Mutating an antibody Fv against a histidine-containing phosphotransfer protein

The target is the histidine-containing phosphotransfer protein of Papaver nudicaule.

Target sequence: MADASILKHELADLVAKNFKDGILGNQYKLIQNLRSDDAWFIVVALKMFCNDTEQRFREIDEKHMKPYMDITAIPIYVELIKGSSLCVGSDKLTEACRGFMRNSYTNNILGCQKAMTVLIREFNRVKDVFQKIIELERGINILSGAGPEPAPPAYNI

Starting Fv, numbered sequentially along each chain: VH: EVQLVESGGGLVQPGRSLRLSCAASGFTSILDSMHWVRQVPGKGLEWVSGIVGLRDVTGYVKSVKGRFTISRDNAKNSLYLQMNSLRAEDTALYYCVKNELNPFTGEYSESWGQGTLVTVSS VL: DIQMTQSPSTLSASVGDRVTITCRASQSISDDLAWYQQKPGKAPKFLIYKASTLQRGTPSRFSGSGDGTEFSLTISSLQPDDFATYYCLEYDSLPFTFGQGTKVEIK

All structures and binding outcomes here are computed predictions, with no measured affinities behind them.

1. The first variant is heavy-chain I30N, in CDR-H1. In the starting design, our initial baseline, this isoleucine rests against M116 and I120 on a target helix. The mutation is predicted to weaken binding. N30 trades that packing for a hydrogen bond to target T117, while heavy-chain L54 and R55 lose their backbone hydrogen bonds to target D61. A polar amide is probably a poor substitute where isoleucine covers nonpolar side chains. The baseline is unchanged.

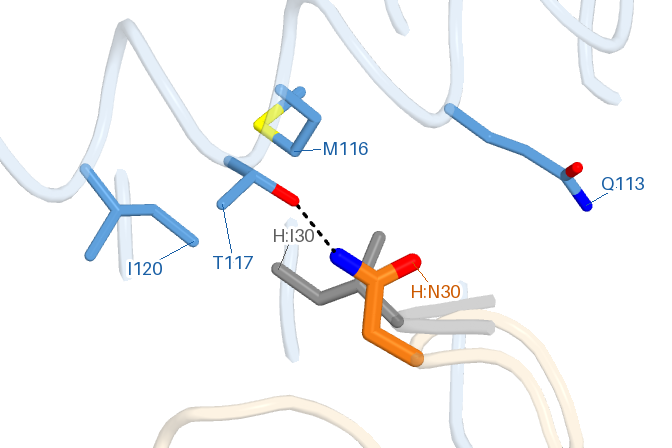
Heavy-chain I30N, with the old side chain in gray, the new one in orange, and target Q113, M116, T117 and I120 in blue. These views use one predicted model apiece and draw its polar contacts as dashes; only those that persist from model to model count as bonds in the text.

2. Light-chain D92K reverses a charge in CDR-L3, where the aspartate makes a salt bridge and a backbone hydrogen bond to K66 in a target loop. Computed binding goes up, and D92K enters the baseline. The contacts do not explain this gain: those interactions disappear, and the new lysine puts a positive charge near the positive K66.

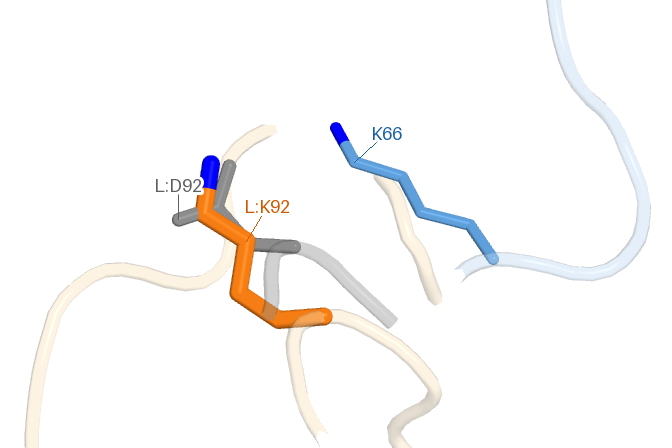
Light-chain D92K beside target K66.

3. Heavy-chain R55K+E100Y alters CDR-H2 and CDR-H3 together. R55 forms salt bridges with target E54 and D61 and lies against F57 on the same helix, whereas E100 has no consistent partner on the target. The variant ranks far worse and is dropped. It cannot be placed reliably on the target, so there are no new contacts to read. Losing the arginine is a plausible cause, but this pair alone cannot separate the two mutations.

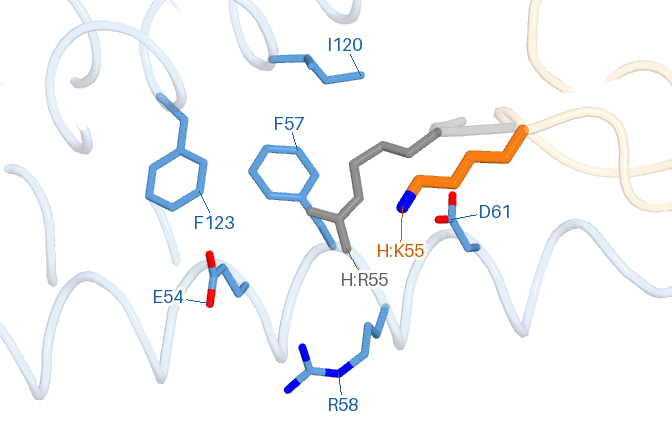
Heavy-chain R55K with target E54, F57, D61 and I120.

4. In heavy-chain V57T+Y108Q, the CDR-H2 valine being replaced touches target D61 and M65. The CDR-H3 tyrosine leans on target Y68 and hydrogen-bonds to the backbone of M69. The pair is predicted to be neutral, so the baseline stands. T57 gains a hydrogen bond to D61 but leaves M65, and Q108 preserves the tyrosine's contacts while adding packing against M69. Elsewhere, the salt bridge from heavy-chain R55 to target D61 is lost, as are hydrogen bonds to target Y68. Gains and losses may simply cancel.

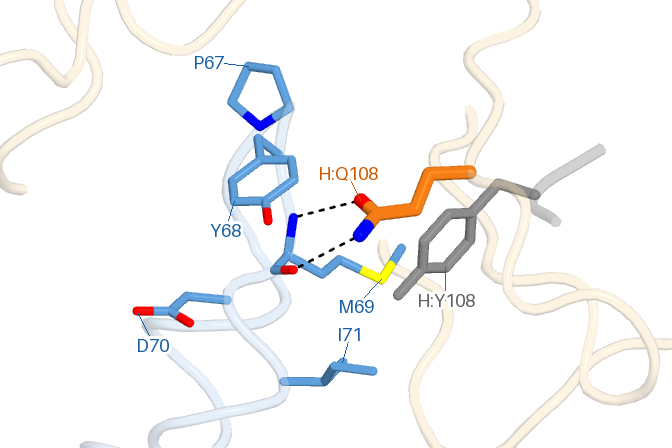
Heavy-chain Y108Q with target P67, Y68, M69, D70 and I71.

5. Light-chain D32Y+F96L changes residues facing the target loop: D32 in CDR-L1 forms a salt bridge with K66, and F96 in CDR-L3 sits against P67. This combination is expected to hurt binding and is not kept. Y32 only grazes target K63, and L96 makes marginal contact with target M65. Tyrosine has no negative charge to offer a lysine, and leucine gives proline no flat ring to rest on, so either mutation could be responsible.

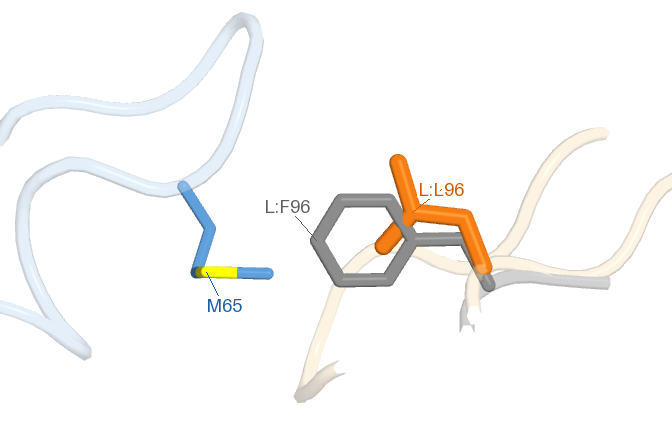
Light-chain F96L near target M65, with the old binder superimposed on the new pose.

6. Heavy-chain R55K now appears alone, replacing the arginine that spans target E54, F57 and D61. Computed binding goes down sharply, and the baseline keeps R55. The lysine still reaches E54 and F57, but has a backbone hydrogen bond to D61 in place of the salt bridge. It also hydrogen-bonds to target N124 and comes close to the like charge of target K127. Positive charge alone seems insufficient: arginine's broad guanidinium group can probably engage both acids in a way that lysine's single amino group cannot.

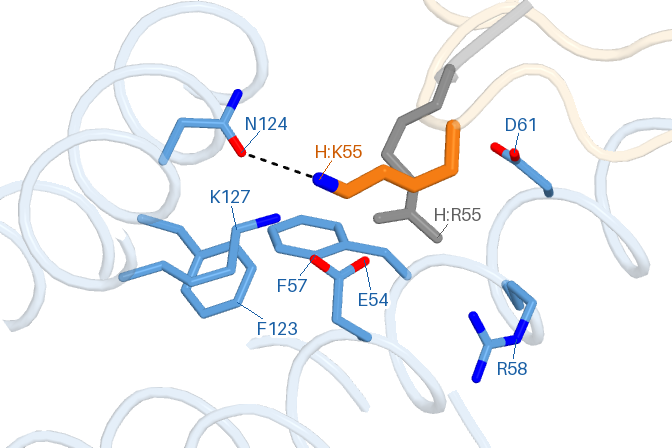
Heavy-chain R55K among target E54, F57, D61, N124 and K127.

7. Consider heavy-chain L54Q+P103I. L54, in CDR-H2, nestles among target I60, H64 and M116 and makes a backbone hydrogen bond to D61, while P103, in CDR-H3, touches target L110. The pair is predicted to be strongly deleterious and is discarded. No dependable bound arrangement emerges. Glutamine may be too polar for the largely nonpolar patch, or removing proline may change the shape of CDR-H3, but neither effect is isolated.

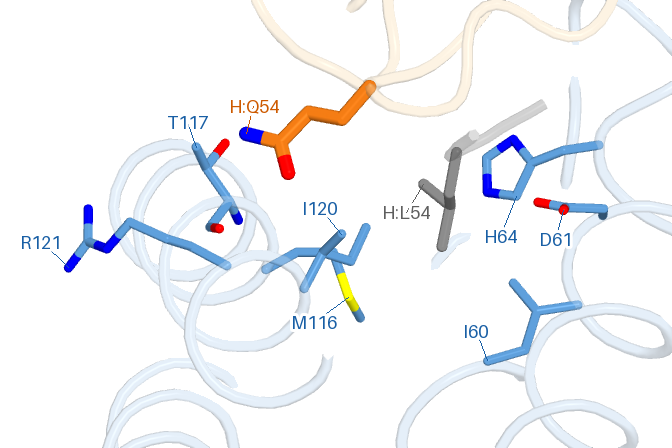
Heavy-chain L54Q, with the variant superimposed on the earlier design's pose, near target I60, D61, H64 and M116.

8. Heavy-chain V57T by itself swaps a methyl group for a hydroxyl on the valine that contacts target D61 and M65. It ranks worse than the baseline and is set aside. T57 again hydrogen-bonds to D61 and gives up M65, and heavy-chain L54 loses its hold on target I60, D61 and M116. The new bond apparently does not repay these losses. Variant 4 differs only by also carrying heavy-chain Y108Q, which suggests that the glutamine offsets the cost of T57.

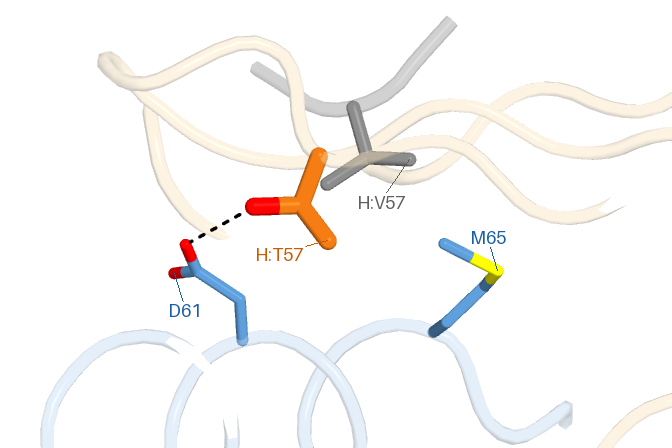
Heavy-chain V57T beside target D61 and M65.

9. Heavy-chain R55N+Y108W replaces both the arginine at target E54, F57 and D61 and the tyrosine at target Y68 and M69. The mutations are predicted to weaken binding greatly, and neither is retained. The modelled complex is too uncertain to interpret. Asparagine is short and uncharged, so it cannot reproduce the salt bridges, although the bulky tryptophan could also contribute to the loss.

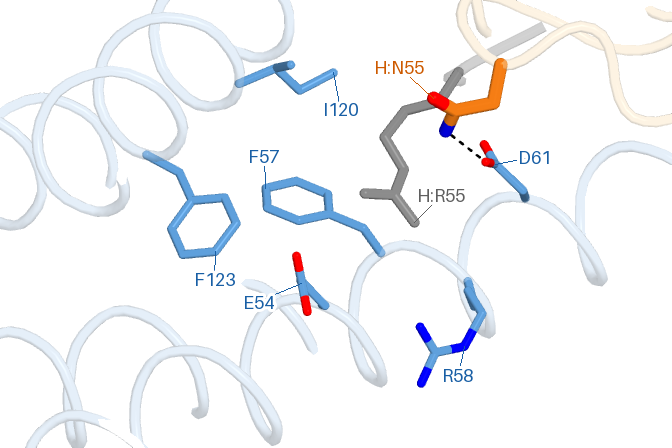
Heavy-chain R55N with target E54, F57, D61 and I120.

10. This variant combines heavy-chain R55Y + light-chain D32E. Both original residues form salt bridges, R55 with target E54 and D61, and D32 with target K66. It ranks far worse, leaving the baseline as it is. The Fv finds no trustworthy position on the target. Since D32E conserves its charge and R55Y does not, the arginine is the likelier source of the loss, though the longer glutamate is not tested alone.

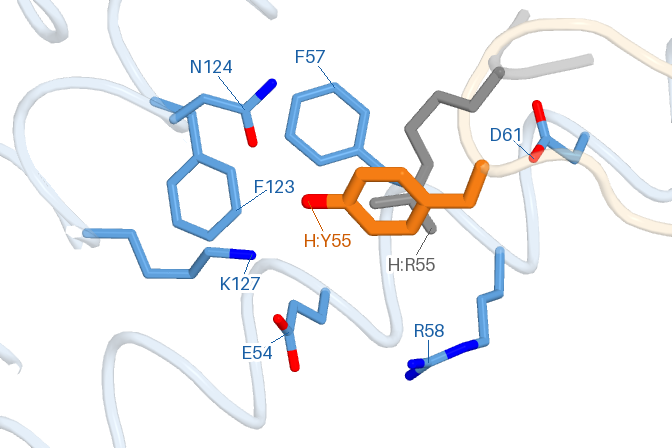
Heavy-chain R55Y among target E54, F57, D61, N124 and K127.

11. Next comes heavy-chain V52S+Y108Q. V52, in CDR-H2, lies against target H64 and M65, and Y108 contacts target Y68 and the M69 backbone. The pair is predicted to strengthen binding, and both mutations join the baseline. S52 hydrogen-bonds to target D61 while still touching M65, and Q108 again keeps the backbone bond and adds packing against M69. Heavy-chain S33 and H35 also gain hydrogen bonds to the backbones of target H64 and M65, respectively. The smaller serine may let these neighbours settle closer, but the credit belongs to the pair.

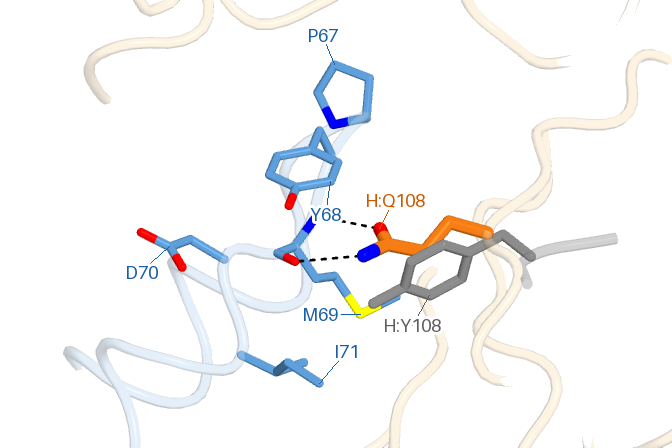
Heavy-chain Y108Q alongside target residues P67 through I71.

12. Heavy-chain V57T is tried on this baseline, where the valine touches only target D61. Computed binding stays about the same, so valine remains. T57 forms its hydrogen bond to D61, but heavy-chain S52 loses its own, and the backbone bond from heavy-chain R55 goes too. The two hydroxyls may compete for the same acid, making the new bond an exchange with no net gain.

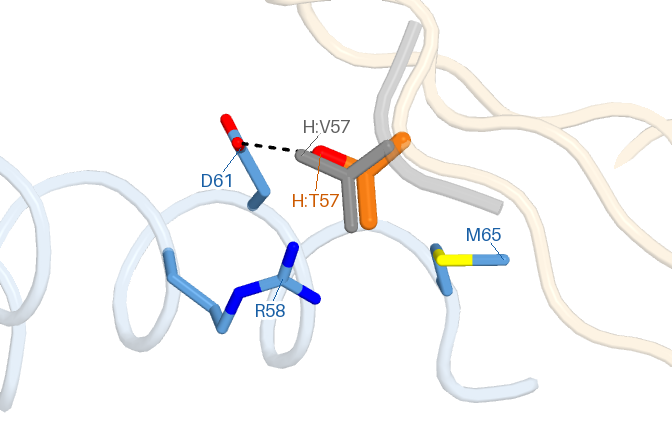
Heavy-chain V57T with target R58, D61 and M65.

13. Heavy-chain I30N + light-chain Y91D changes separate parts of the interface. I30 now touches target Q113 and T117, and Y91, in CDR-L3, rests on target K66 and P67. The variant ranks better and becomes the baseline. N30 has no persistent target contact, while D91 stays against P67 and makes a backbone hydrogen bond to K66. Heavy-chain N99 and L101 gain packing with target P67 and I71, respectively. A negative charge may suit the neighbourhood of K66, although no salt bridge from D91 is seen. I30N may cost less than in variant 1 because the isoleucine has already left M116 and I120. The share of each mutation is unknown.

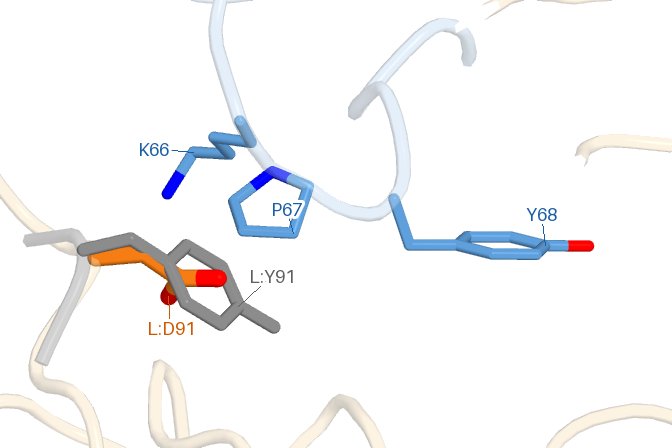
Light-chain Y91D beside target K66, P67 and Y68.

14. Heavy-chain R55K is made in the updated baseline, whose arginine bridges target E54 and D61 and also lies against F57 and I120. The mutation is expected to hurt binding severely and is rejected. K55 retains only a glancing contact with D61, heavy-chain S52 leaves target M65, and heavy-chain D56 sits near the like-charged D61. As in variant 6, the site appears to depend on arginine's shape and reach as well as its charge.

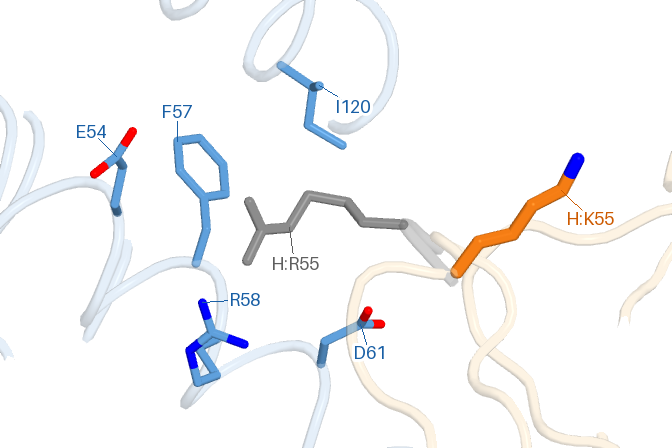
Heavy-chain R55K with target E54, F57, R58, D61 and I120.

The best design is variant 13, which carries heavy-chain I30N+V52S+Y108Q and light-chain Y91D+D92K. It ranks far better than the start in predicted binding, and its interface is modelled with confidence.

Final Fv: VH: EVQLVESGGGLVQPGRSLRLSCAASGFTSNLDSMHWVRQVPGKGLEWVSGISGLRDVTGYVKSVKGRFTISRDNAKNSLYLQMNSLRAEDTALYYCVKNELNPFTGEQSESWGQGTLVTVSS VL: DIQMTQSPSTLSASVGDRVTITCRASQSISDDLAWYQQKPGKAPKFLIYKASTLQRGTPSRFSGSGDGTEFSLTISSLQPDDFATYYCLEDKSLPFTFGQGTKVEIK

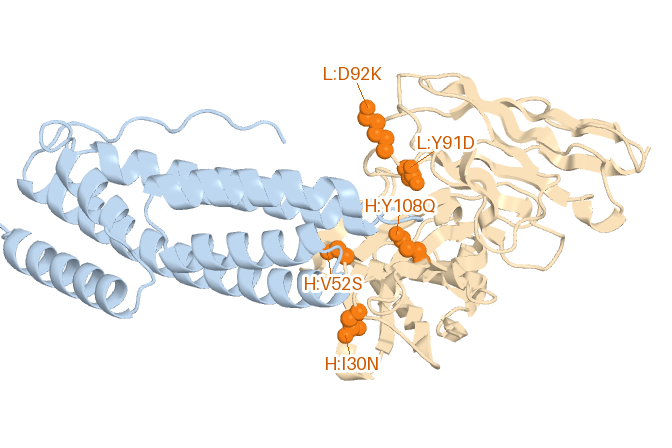
The whole final complex, with the target in pale blue, the binder in pale orange, and side chains that differ from the start as orange spheres.

Above all, the predictions favor arginine at heavy-chain 55, facing target E54, F57 and D61. Every variant lacking it ranks far worse, even with lysine as the only change. Nearby, they favor a small hydrogen-bonding serine at heavy-chain 52, in combination with glutamine at heavy-chain 108 for target Y68 and M69. The best design also keeps nonpolar heavy-chain residues against the helices: L54 at target M116 and I120, L101 at I71 and I109, and P103 and F104 at L110. None of these four is tested singly.

At the target's K66–Y68 loop, the favored light chain combines the acidic D32 with the aromatic F46, Y49 and F96. Light-chain K92 is predicted to help for reasons the contacts leave open, and light-chain D91 is supported only together with heavy-chain N30. The predictions argue against replacing light-chain D32 and F96 with tyrosine and leucine, and against heavy-chain L54Q+P103I. They also discourage giving up nonpolar packing merely to gain a hydrogen bond: neither heavy-chain I30N nor V57T improves computed binding when made alone.